Side-chain swaps in a minibinder against Streptomyces orotate phosphoribosyltransferase

Target, possibly a single domain of the enzyme: MLPWAVAGPVLGAVPLALAAMSAAQTAGRHLPAAAIRKESKKHGLGKRVEGVDLSGKQVLLVEDTSTTGSSTLVAIKAVHDQSADVAGVLLLVDRGGAGPITAAGVPVRSVFTGSELLAK

Starting binder: GVFERFLDDVLDVFRRILSDDEFERFARQIERRRDEIREAFEKLLEVLDRVMNAPPSDRPIVEEVLDSLARFLRKLLSGLSSSVLERVLRFSQ

Here is the predicted structure of the unmutated complex.
């Protein structure tokens, strides 16, 4: 079992994470995928990891879009609360959130920027 | 092969999300760029294989995974218009 997992929001990056899992499984590799779900809390918004036990794993977190990075930082905390580490973040669209994520010490890349989508 | 099965899975997902016209355009773009997408897919698999054999928390290998994944997804999704991409992002929220 590899020490790596992919994680992302239930209805967005999950199809892309499942596609990556399918490719890895077909090539004889296993890359588990977890869902990160919004959770109402008594004192605000939280996030919960579902589907896979992440303890001890290095996690590649996939997000659909980010403006401030705050939702991603909440997801990173949720992963850390399960005794795992976020090794990196992939944003489908970076609308400004990559900076705060980088400042938190986590590598980040994006597929598109908000400016690129306007130009398309 | 592995790439063709991966593409079938992706197309199944997008068929459920896109209108008939949008899906047909996307599928044509996939076919037109098939070799380019395959190359990026195979590079991503190569990088993932090296991660499987590397010590955990190797930052350069993590950045290479992110670069390969971003490049692959960019090639895969570049055939979608901005309005379709925005709708896909709204669906996921």
């Amino acid at each position: 079992m590899l020490p790596w997992a992919v994680a992302g929001p239930v209805l967005g990056a999950v199809p892309l994470a499942l596609a990556a899992m399918s490719a890895a499984q077909t090539a004889g590799r296993h890359l588990p995928a977890a869902a990160i779900r919004k959770e109402s809390k008594k004192h605000g918004l939280g996030k919960r990891v579902e589907g896979v036990d992440l303890s001890g794993k290095q996690v590649l977190l996939v997000e659909d879009t980010s403006t401030t990075g705050s939702s991603t930082l909440v997801a990173i905390k949720a992963v850390h609360d399960q005794s795992a580490d976020v090794a990196g973040v992939l944003l489908l669209v970076d609308r400004g959130g990559a900076g705060p994520i980088t400042a938190a010490g986590v590598p980040v890349r994006s597929v598109f920027t908000g400016s690129e989508l306007l130009a398309k | 092969g592995v790439f063709e099965r991966f593409l079938d899975d992706v197309l199944d997902v997008f068929r459920r999300i896109l209108s008939d016209d949008e899906f047909e355009r996307f599928a044509r773009q996939i076919e037109r760029r098939r070799d380019e997408i395959r190359e990026a897919f195979e590079k991503l698999l190569e990088v993932l294989d090296r991660v499987m054999n590397a010590p955990p928390s190797d930052r350069p290998i993590v950045e290479e995974v992110l670069d390969s994944l971003a490049r692959f997804l960019r090639k895969l999704l570049s055939g979608l218009s901005s309005s379709v991409l925005e709708r896909v992002l709204r669906f996921s929220q």

Nothing here was measured, and every structure and outcome is a computer prediction.

Round 1 tested S82T+L85Q+Q93N on the starting binder. Predicted outcome: loss of affinity. In the loop, T82 touched target K120 but gave up the serine's hydrogen bond to the target L117 backbone. In helix 4, Q85 rested on target L117, having left target F112, whose ring would be expected to prefer leucine. N93 made no lasting contact. The swaps could not be judged separately, and the start remained the current lead.

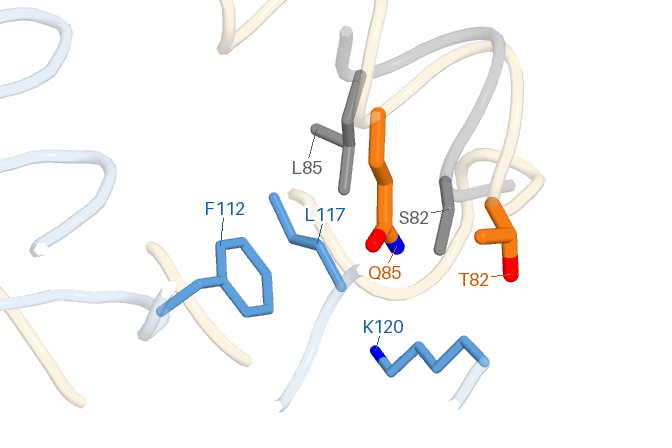
L85Q and S82T near target F112, L117 and K120, with old side chains gray, new ones orange and target residues blue. Here and below, any dashes link polar atoms that lie close in one sampled model; the description keeps to bonds found in a majority of the models.

In round 2, V51M alone gave a variant predicted to bind more tightly than the current lead. Valine in helix 2 had touched only target W4. Methionine kept that contact, added a backbone hydrogen bond to W4 and reached target L60. Its longer, flexible side chain probably filled this hydrophobic patch better. The swap was carried forward.

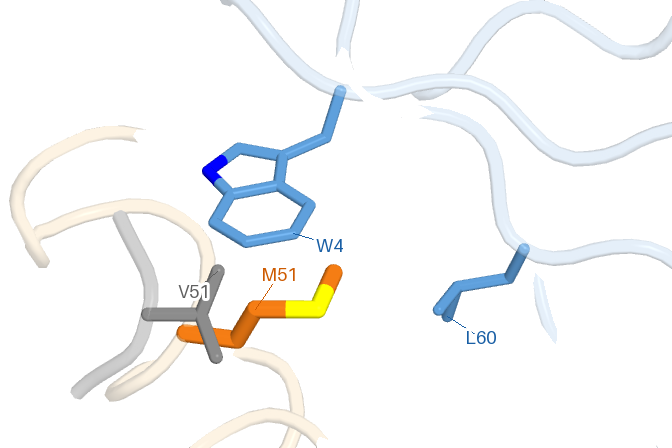
V51M with target W4 and L60.

Round 3 suggested that V13H would probably improve binding. Valine in helix 1 had no consistent partner, whereas histidine lay against target L16. Binder V10 also met L16, and binder M51 and M52 reached target L31, although helix 4 and the tail lost contacts with target D64. The benefit may have been spread across the interface. H13 joined the current lead.

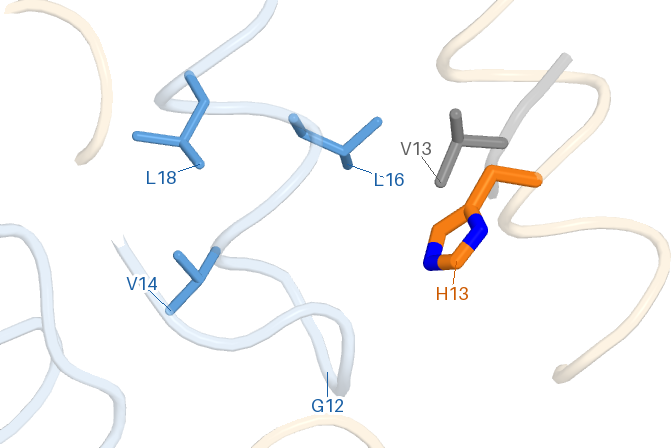
V13H with target G12, V14, L16 and L18.

When round 4 put L69F+L73R+L80V into the binder, predicted affinity fell sharply. In helix 3, F69 kept target L90 but lost M21. R73 left target A17, kept V111, touched L16 and L92, and formed a salt bridge with D64. In the loop, V80 preserved the backbone hydrogen bond to target K120. The binder shifted, and helix 1 lost contacts with target L16 and A20. Added bulk and charge on a nonpolar face were plausible causes, but neither was isolated. The set was dropped.

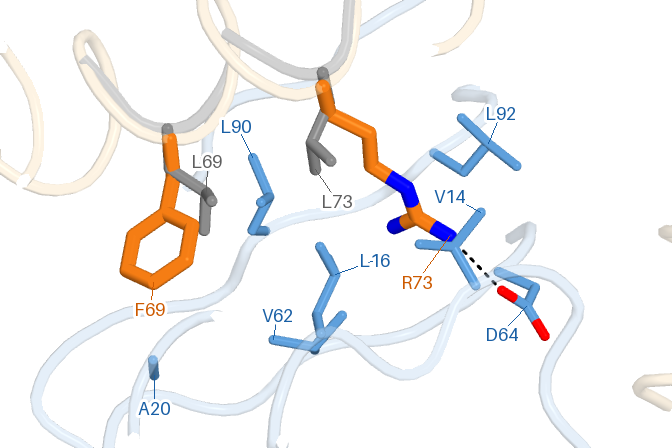
L73R and L69F with target L16, A20, D64, L90 and L92.

Round 5 tested M51F. Predicted outcome: loss of affinity. Phenylalanine retained the backbone hydrogen bond to target W4 and the packing against W4 and L60, but missed L31. Nearby, binder L48 lost target A24. The rigid ring apparently fitted this patch less well than methionine, which stayed.

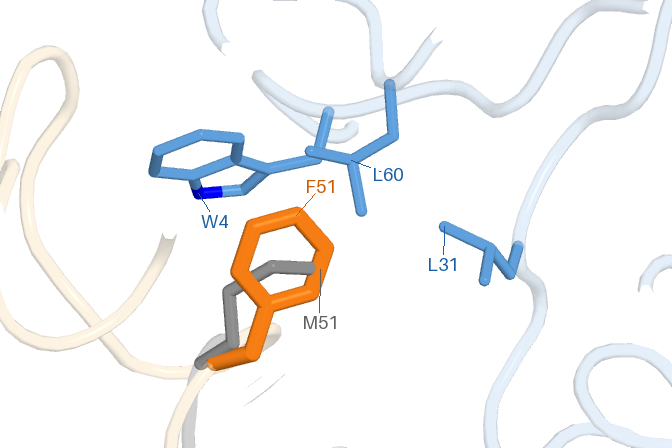
M51F with target W4, L31 and L60.

In round 6, the V10S variant was predicted to bind about as tightly as the current lead. Valine in helix 1 had rested on target L16, which the small, polar serine only grazed. That contact seemed to matter little by itself, perhaps because binder H13 and F14 also lay against L16. V10 was retained.

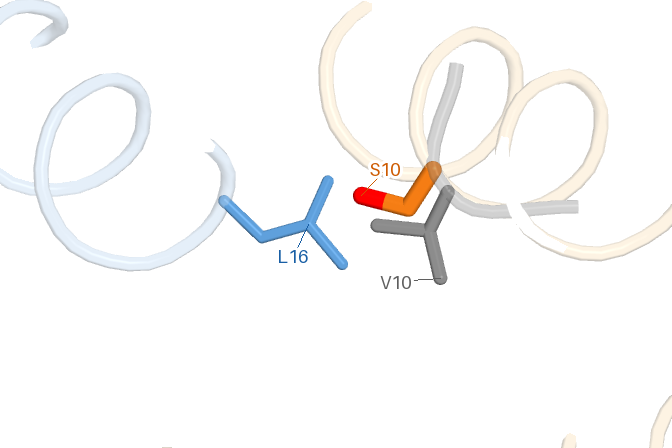
V10S with target L16.

Round 7 indicated that L45K would probably compromise binding. Leucine in helix 2 had covered target A23 and A24. Lysine kept A23 but traded A24 for T26, and the binder moved, costing helix 1 contacts with target L16 and A20. Alanines offer a charged group no partner, which may explain the preference for leucine. The swap was discarded.

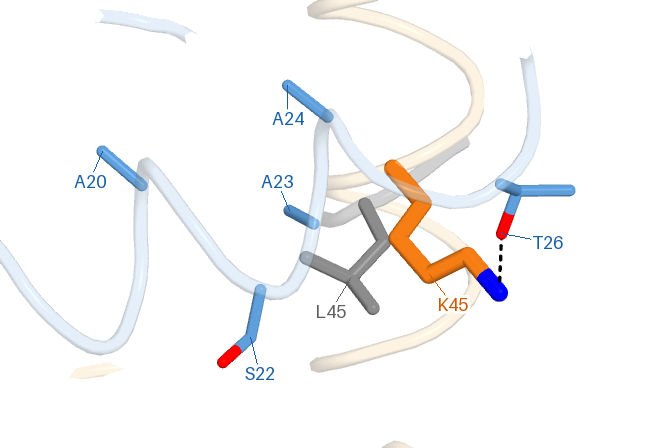
L45K with target A20, S22, A23, A24 and T26.

With L66S in the binder in round 8, modelled affinity fell. Leucine in helix 3 had spanned target G88, V89, L90, P107 and R109, on and beside the target's strands. Serine reached only R109 and probably left a nonpolar hollow unfilled. New hydrogen bonds from binder M52 and N53 to target R29 did not compensate, and L66 stayed.

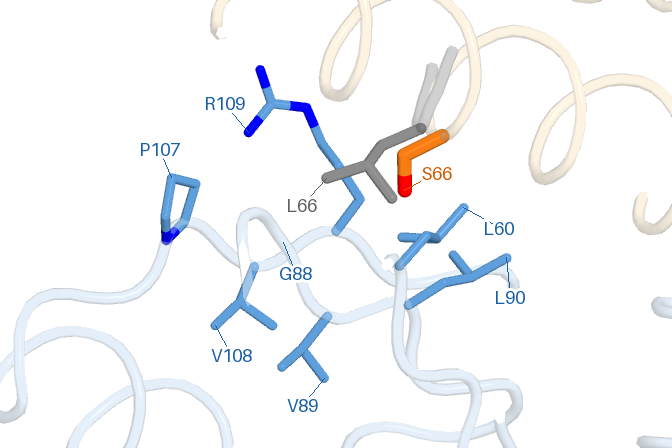
L66S with target G88, V89, L90, P107 and R109.

Round 9 tested V2L. Predicted outcome: essentially no change in affinity. At the start of helix 1, valine and leucine both just brushed target A23, so the extra carbon found nothing new to cover. The current lead was unchanged.

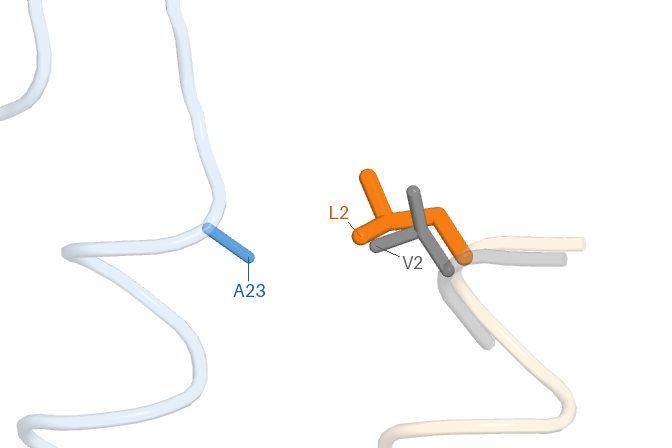
V2L with target A23.

In round 10, L69K on its own was predicted to bind much less tightly than the current lead. Leucine in helix 3 had bridged target M21 and L90, and lysine held only L90. Binder F6, V10 and L45 also lost contacts along the target helix running through L16, A20 and A24. Placing a charge among hydrophobic side chains was the likely cost, and the swap was rejected.

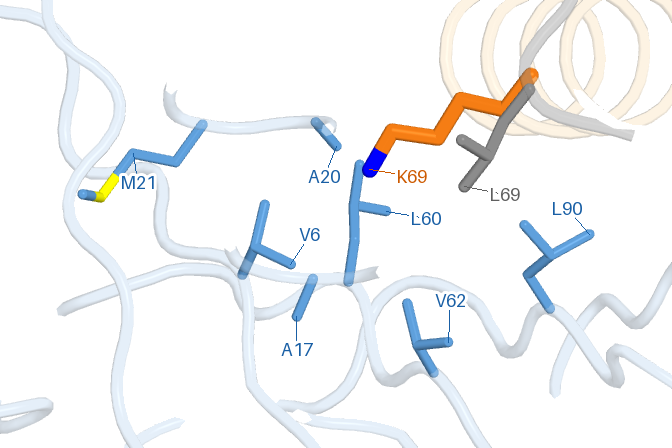
L69K with target A17, A20, M21, V62 and L90.

According to round 11, H13V+I37L+M51A would probably weaken binding. The restored V13 touched target L16 as histidine had, and position 37 in helix 2 had no regular partner before or after. A51 kept the backbone hydrogen bond to target W4 but lost the packing against W4, L31 and L60, and the binder shifted. Shortening residue 51 seemed the likeliest cause, though it was not tested alone. None of the swaps was kept.

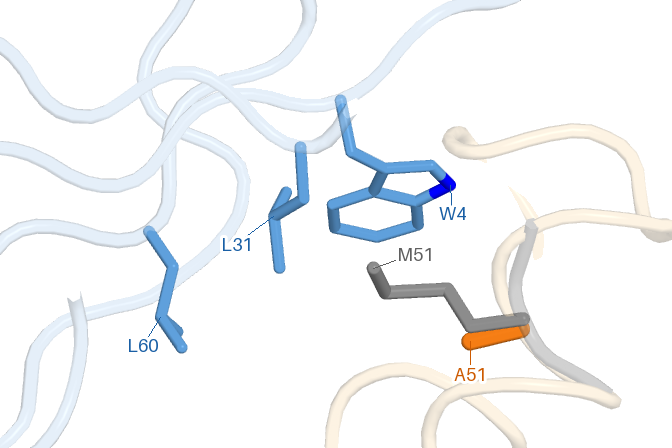
M51A with target W4, L31 and L60.

When S81I went into the binder in round 12, computed affinity dropped. This loop serine had only skimmed target K120, and isoleucine found no stable partner. Binder S78 lost its backbone hydrogen bond to K120, but that bond also vanished harmlessly in round 6, so the contacts did not clearly explain the result. S81 stayed.

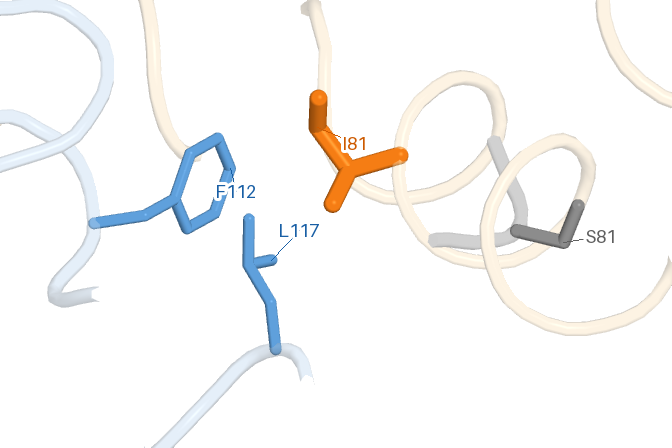
S81I near target F112 and L117, with the old binder overlaid on the new pose.

Round 13 tested L69Y. Predicted outcome: loss of affinity. Tyrosine held target L90 but lost M21, while binder V10 and F14 parted from target L16 and binder L45 from target A24. The penalty was milder than with lysine, yet the large, hydroxyl-tipped ring apparently could not sit as leucine did. L69 was retained.

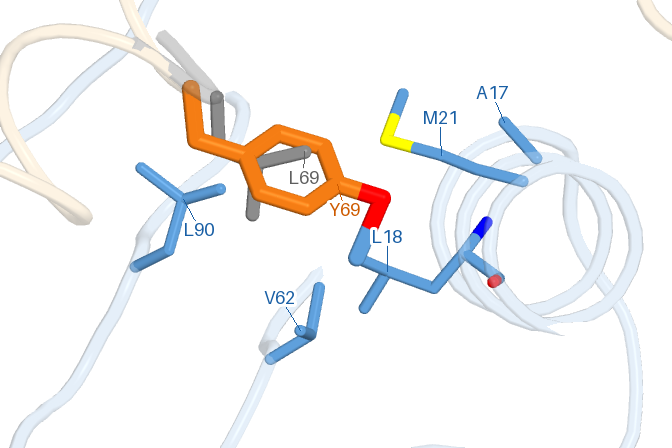
L69Y with target A17, L18, M21, V62 and L90.

In round 14, the H13W+S82D+E86P variant was predicted to bind more tightly than the current lead. W13 lay against target G12 instead of L16; glycine, lacking a side chain, can leave room for a broad ring. D82 exchanged the hydrogen bond to the target L117 backbone for a salt bridge with K120. P86, in helix 4, gave up the salt bridge to target R95 and made no lasting contact. Meanwhile binder L76 reached target L16, and binder L89 gained target L117 and a backbone hydrogen bond to T65. No single swap could be credited, and all three entered the current lead.

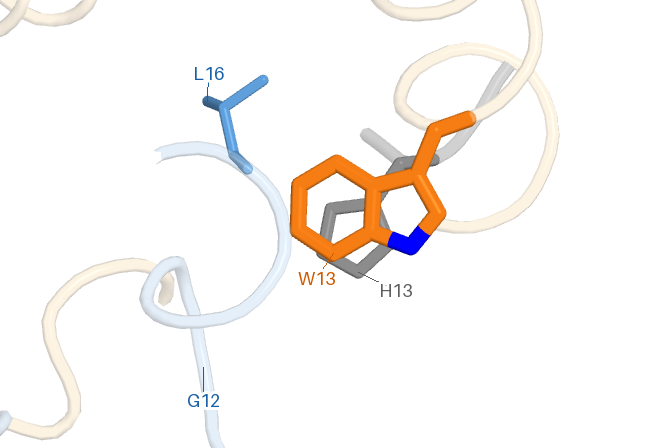
H13W with target G12 and L16.

Round 15 suggested that L69R would severely compromise binding. Like every earlier replacement here, arginine kept target L90 and lost M21. Binder V10, F41 and L45 lost target L16, A20 and A24, respectively, and a salt bridge between binder D49 and target R29 did not make up for it. As with lysine, a charge seemed badly suited to this greasy site. Leucine stayed.

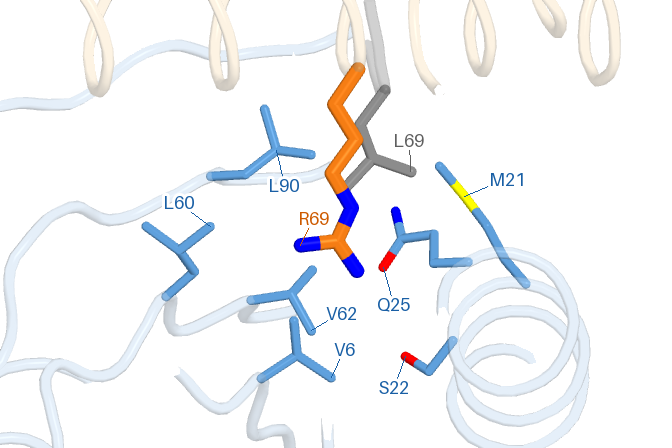
L69R with target V6, M21, L60, V62 and L90.

When round 16 introduced M51F+L66F+L89I, predicted affinity fell steeply. F51 touched target W4, L31 and L60 but lost the backbone hydrogen bond to W4. F66 gained target L60 and L90 while leaving P107. In helix 4, I89 kept target V93 and gained L92, but lost F112, L117 and the backbone hydrogen bond to T65. Rings at both 51 and 66 may have crowded the area around target L60. Only M51F had been tried alone, on an earlier lead, so the blame could not be divided. The set was dropped.

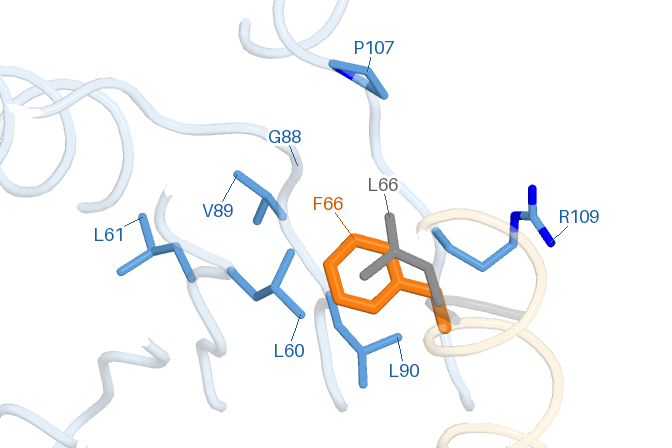
L66F with target L60, G88, V89, L90, P107 and R109.

The best design was the one from round 14, differing from the start by V13W+V51M+S82D+E86P. Its predicted binding was far better than the start's, and its interface was modelled with confidence.

Final binder: GVFERFLDDVLDWFRRILSDDEFERFARQIERRRDEIREAFEKLLEVLDRMMNAPPSDRPIVEEVLDSLARFLRKLLSGLSDSVLPRVLRFSQ

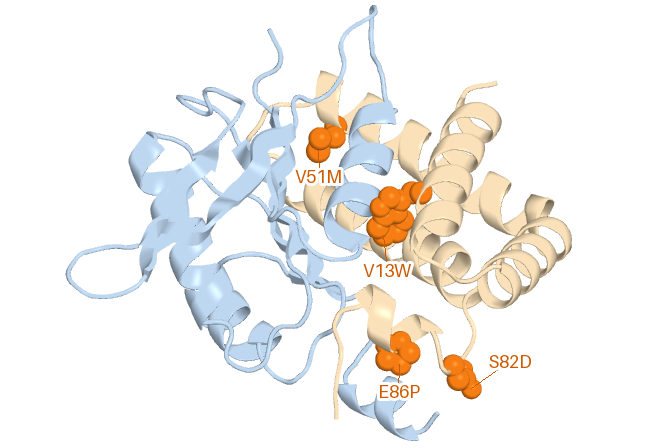
The final complex, with the target pale blue, the binder pale orange and the changed side chains as orange spheres.

Overall, the predictions favored a mainly hydrophobic binder face with closely fitted side chains. The clearest preferences were leucine at binder 69 between target M21 and L90, leucine at 66 over target G88, V89 and P107, leucine at 45 on target A23 and A24, and flexible methionine at 51 against target W4, L31 and L60. At binder 13, histidine was favored over valine, while tryptophan by target G12 was supported only together with D82, beside target K120, and P86. Binder D67 and R74 formed salt bridges with target R109 and E116 in the final model but were never varied. Binder positions 2 and 10 tolerated the swaps tried.

The predictions argued against positive charge at binder 45 or 69, aromatic rings at 51 or 69, a small polar residue at 66, and isoleucine at 81. Added salt bridges did not rescue variants that had lost nonpolar packing along the target helix from L16 to A24.